Mutations in a minibinder for a Haladaptatus DUF7344 domain

The target was a DUF7344 domain-containing protein from Haladaptatus.

Target sequence: MSSDSTDLPRTGTNSIGSDDLDTLMELLADHRRRYALYYLRKQESEVEIDELASRIAEWDSDDRERILTELRHKHLPKMEEVGIIERDGDEVRREDTNDPIDRYLDIAGEVEKLP

Starting minibinder: MKKYEDMTLEEKIERAKKILEKRPDSLKKDAFEKVGLPFEDFLKFIKSPKPDHWFFYLVFIQALYKAGYDIEELIQ

The two are predicted to dock like this:
Amino acid sequence: MSSDSTDLPRTGTNSIGSDDLDTLMELLADHRRRYALYYLRKQESEVEIDELASRIAEWDSDDRERILTELRHKHLPKMEEVGIIERDGDEVRREDTNDPIDRYLDIAGEVEKLP
Amino acid sequence: MKKYEDMTLEEKIERAKKILEKRPDSLKKDAFEKVGLPFEDFLKFIKSPKPDHWFFYLVFIQALYKAGYDIEELIQ
């Protein structure tokens, strides 16, 4: 009980840890963010952002260029700030966390029509 | 009455809202425990007045279904 300094808060950063359930639930409210997470968790390696945009465009039947812009400027920054993905240049991967996010996605995926 | 499996997403969301309003938290907690979902923070979140809760209504009602509850009986 004497070691309470083993926590790893990001001292000097603005990011909120992925253990904030309210933050995760707001992140999951957007269907394109959910689809990105479904796709990324099936991959064993990093995924090009261009590939991710193509998959979302196919699923939404929408313009790939618009989705790519949204990913780069809205979705991926938000997901990275929360810590649920990791970016390396033009590649992304799902970050391993102890969150129940995969259970929420499994349940929702049964009723969403996923490719 | 439609069977749950034949409901549209919109119908499922509508049913979820009714069950959330009408049923005790103990029943909802039981369902979440059976499907392995954390309950208390989720319920607080889904009850808050936030826009665009449809995803979480779907998670909620699907969790009830997977736990073995009869959705149409819960609406009564």

Nothing was tested at the bench: the structures and all effects on binding are computed predictions.

The first step changed the binder's phenylalanine 45 to asparagine and lysine 50 to glutamate. Phe45, in helix 3, had rested against the target's Met25 and Glu26, while Lys50, in the following loop, formed a salt bridge with Glu26. The pair was predicted to be harmless but no improvement, and the starting design remained the parent sequence. Asn45 still reached Met25, Glu50 had no lasting partner, and the binder's Asp52 met the target's Ala29 and Asp30. The salt bridge seemed dispensable, unless the new contacts offset its loss.

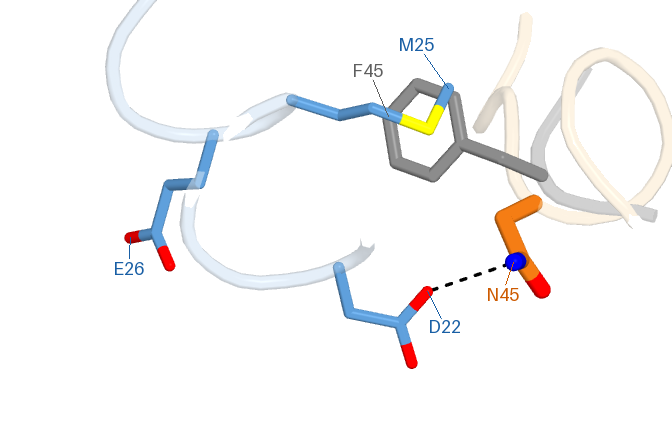
Phenylalanine 45 to asparagine beside target Asp22, Met25 and Glu26, with the old side chain gray, the new one orange and target residues blue. Throughout, dashed lines are the polar contacts of just the one model drawn; the text follows the consensus of the predictions, so the two can differ.

The second step changed phenylalanine 55 to isoleucine in helix 4, where the ring had touched target residues Leu28, Arg34 and Ala108. This was predicted to boost binding, and the variant became the parent sequence. Ile55 kept Arg34 and Ala108 and exchanged Leu28 for Glu112, while the binder's Leu9 left target Val111. A smaller, still hydrophobic side chain may have let the helix settle more comfortably.

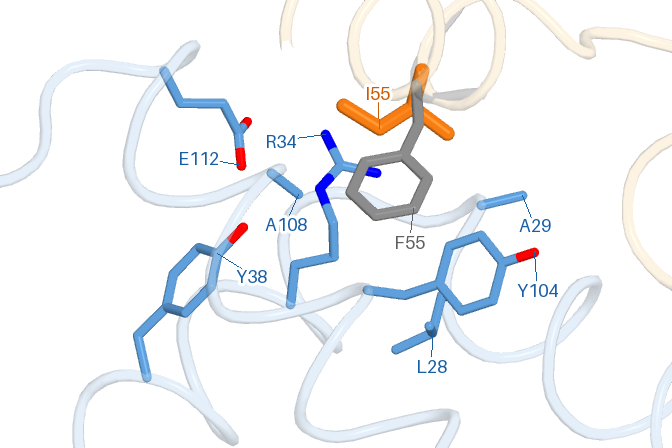
Phenylalanine 55 to isoleucine among target Leu28, Arg34, Ala108 and Glu112.

Farther along helix 4, the next mutation was glutamine 62 to histidine. The glutamine had lain against the target's Ile107 and Val111 and hydrogen bonded to Glu110. The variant ranked far lower and was dropped. His62 preserved those interactions, and the binder's Trp54 and Ile55 gained contacts, but its Pro38 and Phe42 lost their packing against target Tyr104, and Phe56 left Ala29. The rigid ring may have shifted the binder as a whole.

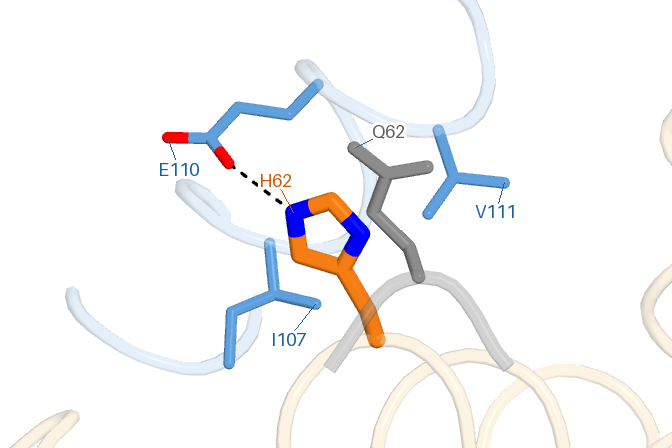
Glutamine 62 to histidine beside target Ile107, Glu110 and Val111.

The same site was then tested with glutamine 62 to lysine. This was predicted to diminish binding, though less severely, and glutamine stayed. Lys62 touched the target's Ile107 and Val111 but made no bond to Glu110, despite its opposite charge. The binder's Val35 also lost Ile107, and its Lys66 no longer packed against Glu110. Since histidine had kept the hydrogen bond and fared worse, glutamine's advantage probably lay in shape as well as bonding.

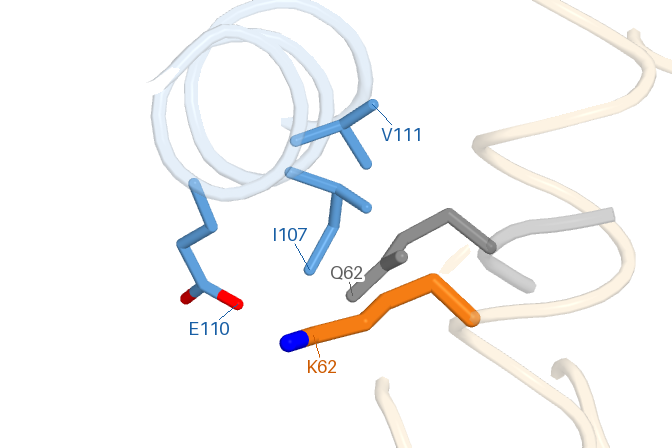
Glutamine 62 to lysine beside target Ile107, Glu110 and Val111.

The fifth step combined glutamate 33 to aspartate, in helix 2, with histidine 53 to tyrosine, in the loop before helix 4. Neither original residue had a persistent contact with the target. The calculation favored the pair, and both entered the parent sequence. Asp33 stayed out of the interface, whereas Tyr53 lay against the target's Glu26 and Ala29. The larger ring plausibly extended the binding surface, although its effect was not separated from that of Asp33.

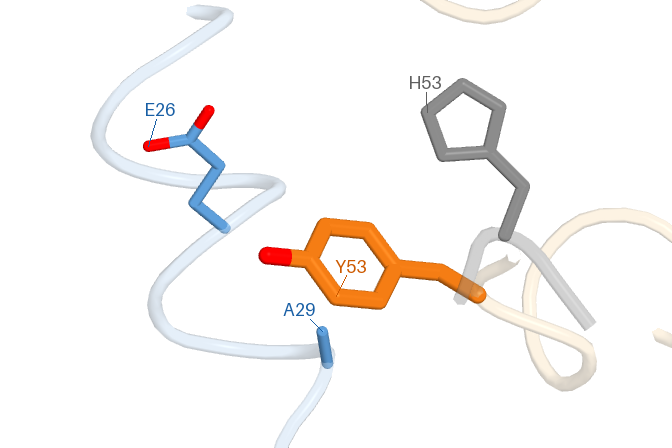
Histidine 53 to tyrosine beside target Glu26 and Ala29.

Next came valine 35 to aspartate together with leucine 37 to valine. Val35, in helix 2, had touched the target's Ile107 and hydrogen bonded through its backbone to Arg103. Leu37, in the adjoining loop, had nestled against Arg103, Tyr104 and Ile107. The combination was predicted to be very harmful and was discarded. The variant could not be placed reliably on the target. Putting a charge beside Ile107 or shortening the leucine could each have spoiled this largely nonpolar fit.

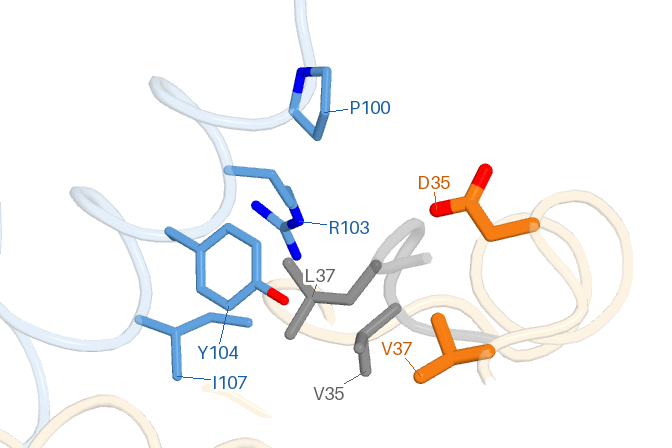
Leucine 37 to valine and valine 35 to aspartate, laid onto the earlier design's pose near target Arg103, Tyr104 and Ile107.

Another step in that loop changed leucine 37 to histidine and proline 38 to glycine. Beside the leucine, Pro38 had rested against the target's Pro100 and Tyr104. The pair was strongly disfavored by the calculation and was not kept. Again no dependable binding arrangement emerged. Histidine is more polar than leucine, and glycine exchanges proline's rigid ring for flexibility, so either might have been responsible.

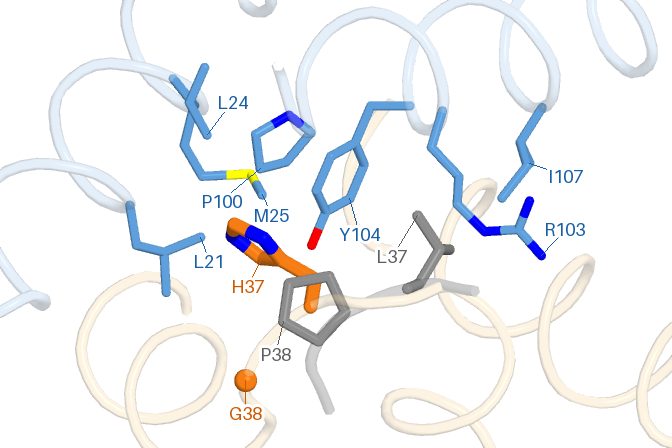
Leucine 37 to histidine and proline 38 to glycine near target Pro100, Arg103, Tyr104 and Ile107.

The eighth step returned to helix 4 with phenylalanine 56 to isoleucine. The ring had covered the target's Met25, Leu28 and Ala29. The mutation was predicted to be helpful and joined the parent sequence. Ile56 held on to Met25, gave up Leu28 and Ala29, and reached Tyr104, while the neighboring Ile55 lost Ala108. A compact branched side chain apparently fitted well between the target helices bearing Met25 and Tyr104.

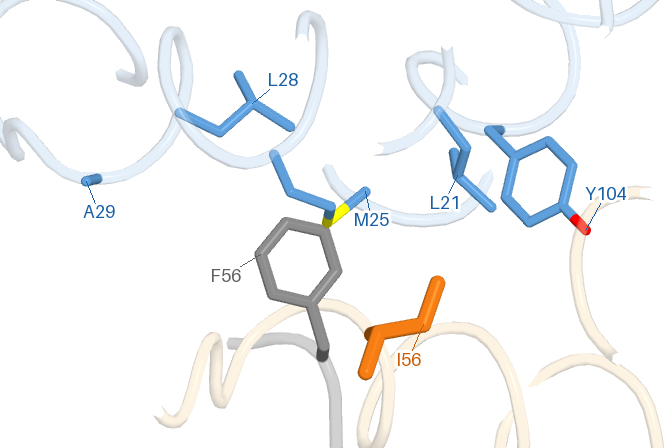
Phenylalanine 56 to isoleucine among target Met25, Leu28, Ala29 and Tyr104.

Proline 38 to threonine was then tried alone. In this parent sequence the proline touched the target's Pro100 and Tyr104, and its backbone hydrogen bonded to Tyr104. The variant ranked far lower, so proline was retained. Its position on the target was too uncertain for contacts to be assigned. Proline restricts the backbone, and it probably held the loop in a shape that threonine could not maintain.

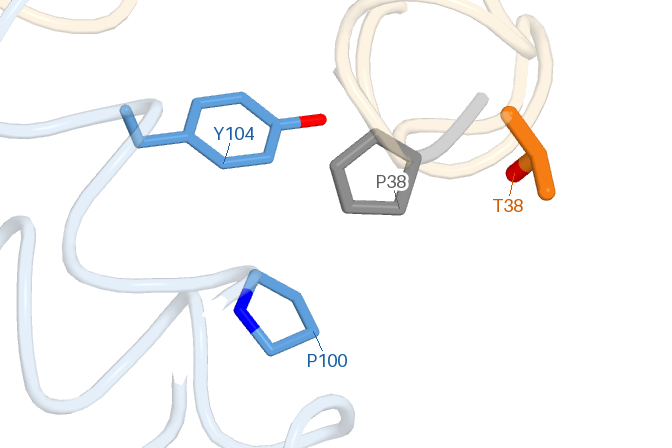
Proline 38 to threonine, laid onto the earlier design's pose beside target Pro100 and Tyr104.

The tenth step changed leucine 37 to phenylalanine, at the loop position that met the target's Arg103, Tyr104 and Ile107. It was predicted to diminish binding sharply and was set aside. No trustworthy complex was obtained. Because phenylalanine is also hydrophobic, the result suggested a need for leucine's particular size and shape, consistent with the paired mutations that had placed valine or histidine there.

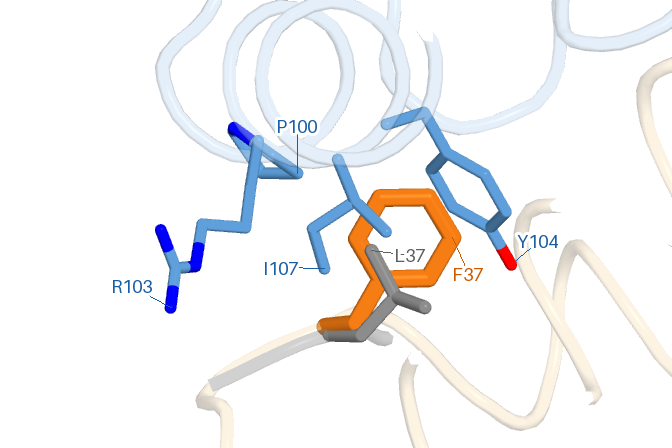
Leucine 37 to phenylalanine, laid onto the earlier design's pose near target Arg103, Tyr104 and Ile107.

In helix 2, the following mutation was phenylalanine 32 to tyrosine, at a residue that had only grazed the target's Tyr104. The calculation strongly disfavored it, and the parent sequence stood. Tyr32 remained marginal to the interface, and the binder's Tyr53 gained a hydrogen bond to target Asp22, but Pro38 lost both its packing and its hydrogen bond with Tyr104. The added hydroxyl may have disturbed the binder's own packing and displaced the loop.

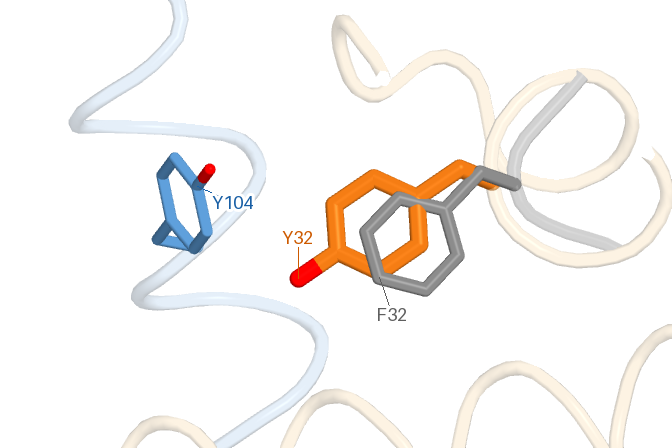
Phenylalanine 32 to tyrosine near target Tyr104, with the old binder laid onto the new pose.

The twelfth step paired aspartate 41 to tryptophan, in helix 3, with leucine 58 to methionine, in helix 4. Asp41 had touched the target's Ser18, and Leu58 its Val111. The variant ranked far lower and was abandoned. Trp41 spread over target Ile16, Leu21, Pro100 and Ile101, and Met58 kept Val111. However, the binder's Val35 lost its backbone bond to Arg103, and Leu9 left Glu112. The added bulk may have unseated existing contacts, though neither mutation was tested alone.

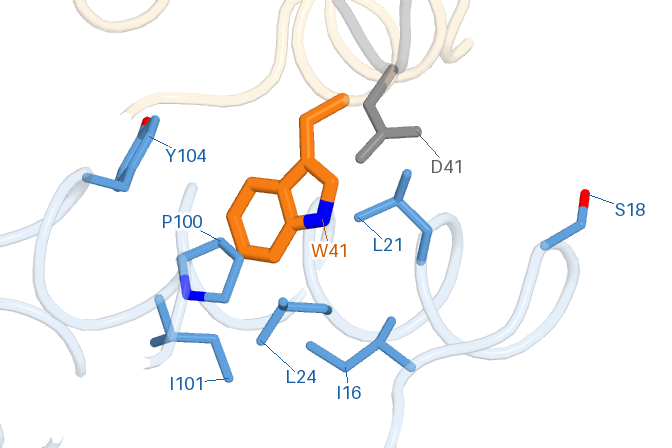
Aspartate 41 to tryptophan among target Ile16, Ser18, Leu21, Pro100 and Ile101.

Tryptophan 54 to lysine followed, replacing a helix 4 ring that had leaned on the target's Arg34. It was predicted to be harmful, and tryptophan stayed. Lys54 found no stable partner, and the binder's Pro38 and Ile56 both came away from target Tyr104. An aromatic face suits an arginine side chain, whereas a lysine would be expected to repel it.

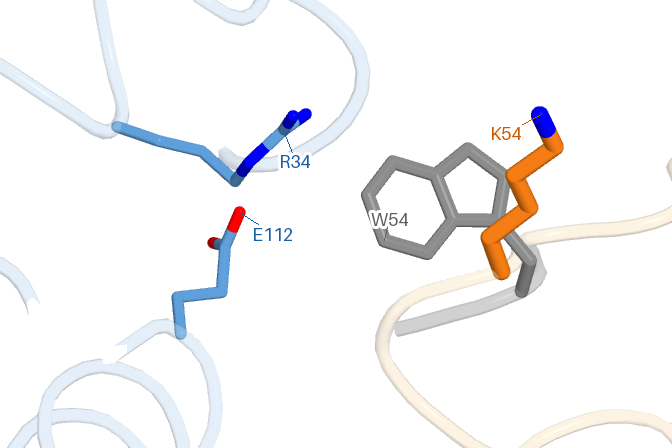
Tryptophan 54 to lysine near target Arg34 and Glu112.

The fourteenth step changed phenylalanine 45 to asparagine and isoleucine 55 to valine. By then Phe45 lay against the target's Leu21, Asp22 and Met25, and Ile55 against Met25 and Arg34. The pair was predicted to diminish binding greatly and was not adopted. The prediction settled on no credible complex, perhaps because both mutations removed nonpolar surface around Met25. Asn45 had been tolerated in the first step, but in a different sequence, so Val55 could not be singled out.

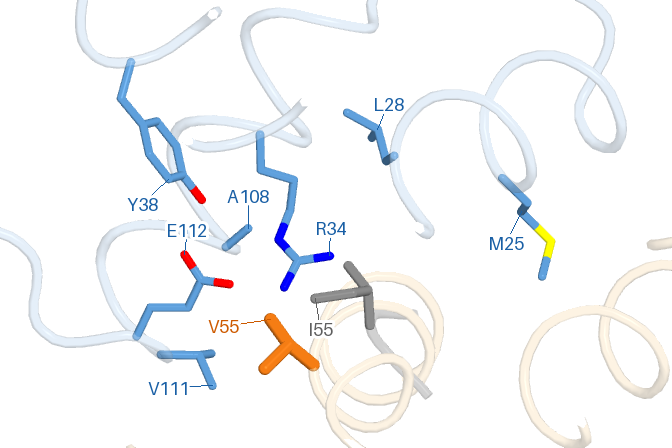
Isoleucine 55 to valine near target Met25, Leu28, Arg34 and Ala108.

Helix 3 then received phenylalanine 42 to tyrosine and phenylalanine 45 to tryptophan. The backbone of Phe42 had hydrogen bonded to the target's Tyr104, near the Phe45 contacts with Leu21, Asp22 and Met25. This variant ranked far lower and was passed over. Tyr42 merely brushed Tyr104, without the bond, and Trp45 kept only Leu21 and Met25. The binder's Asp41 gained a hydrogen bond to the backbone of target Ile16, and Ile55 regained Ala108. The larger rings may have nudged helix 3 out of place.

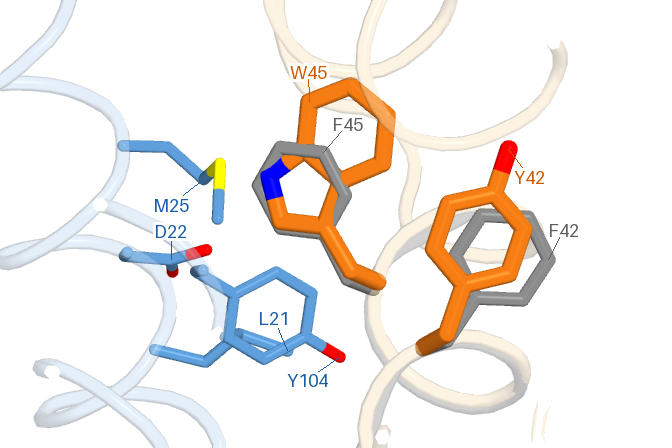
Phenylalanine 45 to tryptophan and phenylalanine 42 to tyrosine near target Leu21, Asp22, Met25 and Tyr104.

The sixteenth step combined aspartate 41 to lysine with isoleucine 55 to phenylalanine. The aspartate had adjoined the target's Ser18, and the isoleucine its Met25 and Arg34. Predicted to be very harmful, the pair was left out. Lys41 only skimmed target Asp19 and Leu21. Phe55 touched Leu28, Arg34, Ala108 and Glu112 but not Met25, and the binder's Leu9 lost Glu112. The result agreed with the earlier preference for isoleucine at 55, although the charge reversal at 41 may also have contributed.

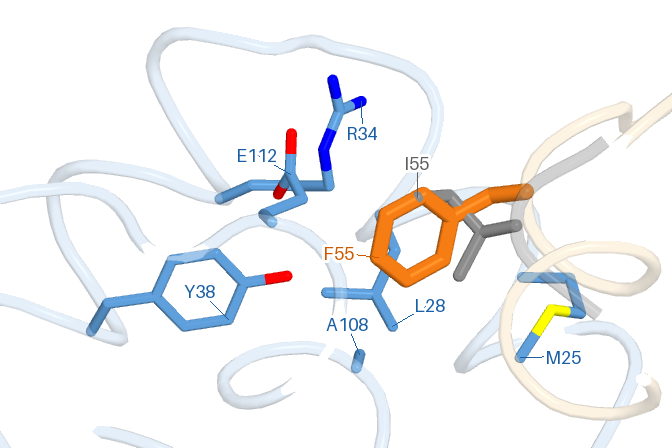
Isoleucine 55 to phenylalanine among target Met25, Leu28, Arg34, Ala108 and Glu112.

The seventeenth step changed proline 38 to glutamate, replacing the loop residue that met the target's Pro100 and Tyr104. It was heavily disfavored by the calculation, and the parent sequence was unchanged. Glu38 touched target Ser15 instead, the hydrogen bond to Tyr104 disappeared, and the binder's Val35 lost its bond to Arg103. As with threonine and glycine, removing the ring probably loosened the loop and took away a nonpolar partner for Pro100 and Tyr104.

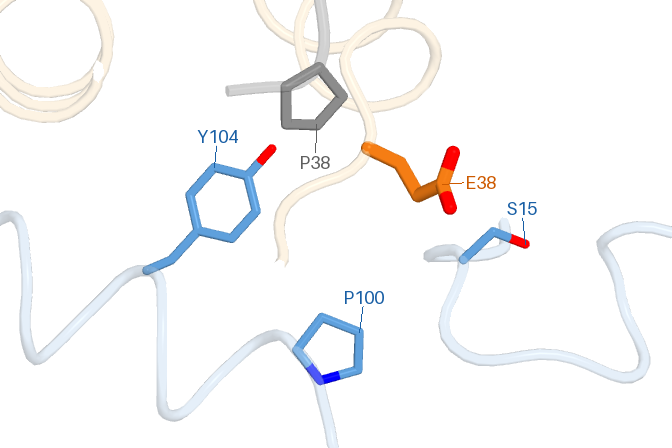
Proline 38 to glutamate near target Ser15, Pro100 and Tyr104.

The best design was therefore the one from the eighth step, carrying glutamate 33 to aspartate, histidine 53 to tyrosine, phenylalanine 55 to isoleucine and phenylalanine 56 to isoleucine. It ranked far higher than the start, and its interface was predicted with confidence.

Final minibinder: MKKYEDMTLEEKIERAKKILEKRPDSLKKDAFDKVGLPFEDFLKFIKSPKPDYWIIYLVFIQALYKAGYDIEELIQ

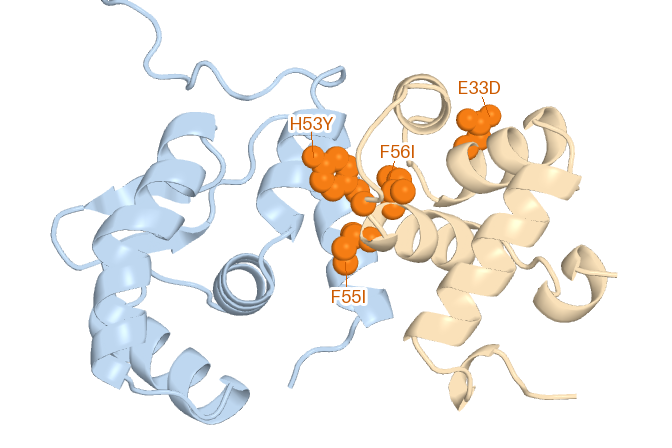
The whole final complex, with the target pale blue, the binder pale orange and the side chains that differ from the start as orange spheres.

Against this target, the predictions favor a closely fitted, mostly nonpolar surface spanning Met25 and the helix that carries Tyr104 and Ile107. On the binder, Leu37 and Pro38 appear to supply a precisely shaped loop, supported by backbone hydrogen bonds from Val35 to target Arg103 and from Pro38 and Phe42 to target Tyr104. Helix 4 does better with isoleucine than phenylalanine at 55 and 56, with tryptophan at 54 against target Arg34, and with glutamine at 62 beside target Glu110. The binder's Phe45 and Tyr53 also cover Met25 in the final model, while its Leu58 and Val59 meet target Val111 and Ile107 respectively, though none of these was tested singly.

The predictions argue against replacing the binder's Leu37 or Pro38, adding a hydroxyl at 32, or putting lysine at 54 or 62. Larger rings in helix 3 also fared poorly, although only in paired mutations. They favor preserving the fit around the target's Arg103 and Tyr104 over gaining contacts at the edge of the site.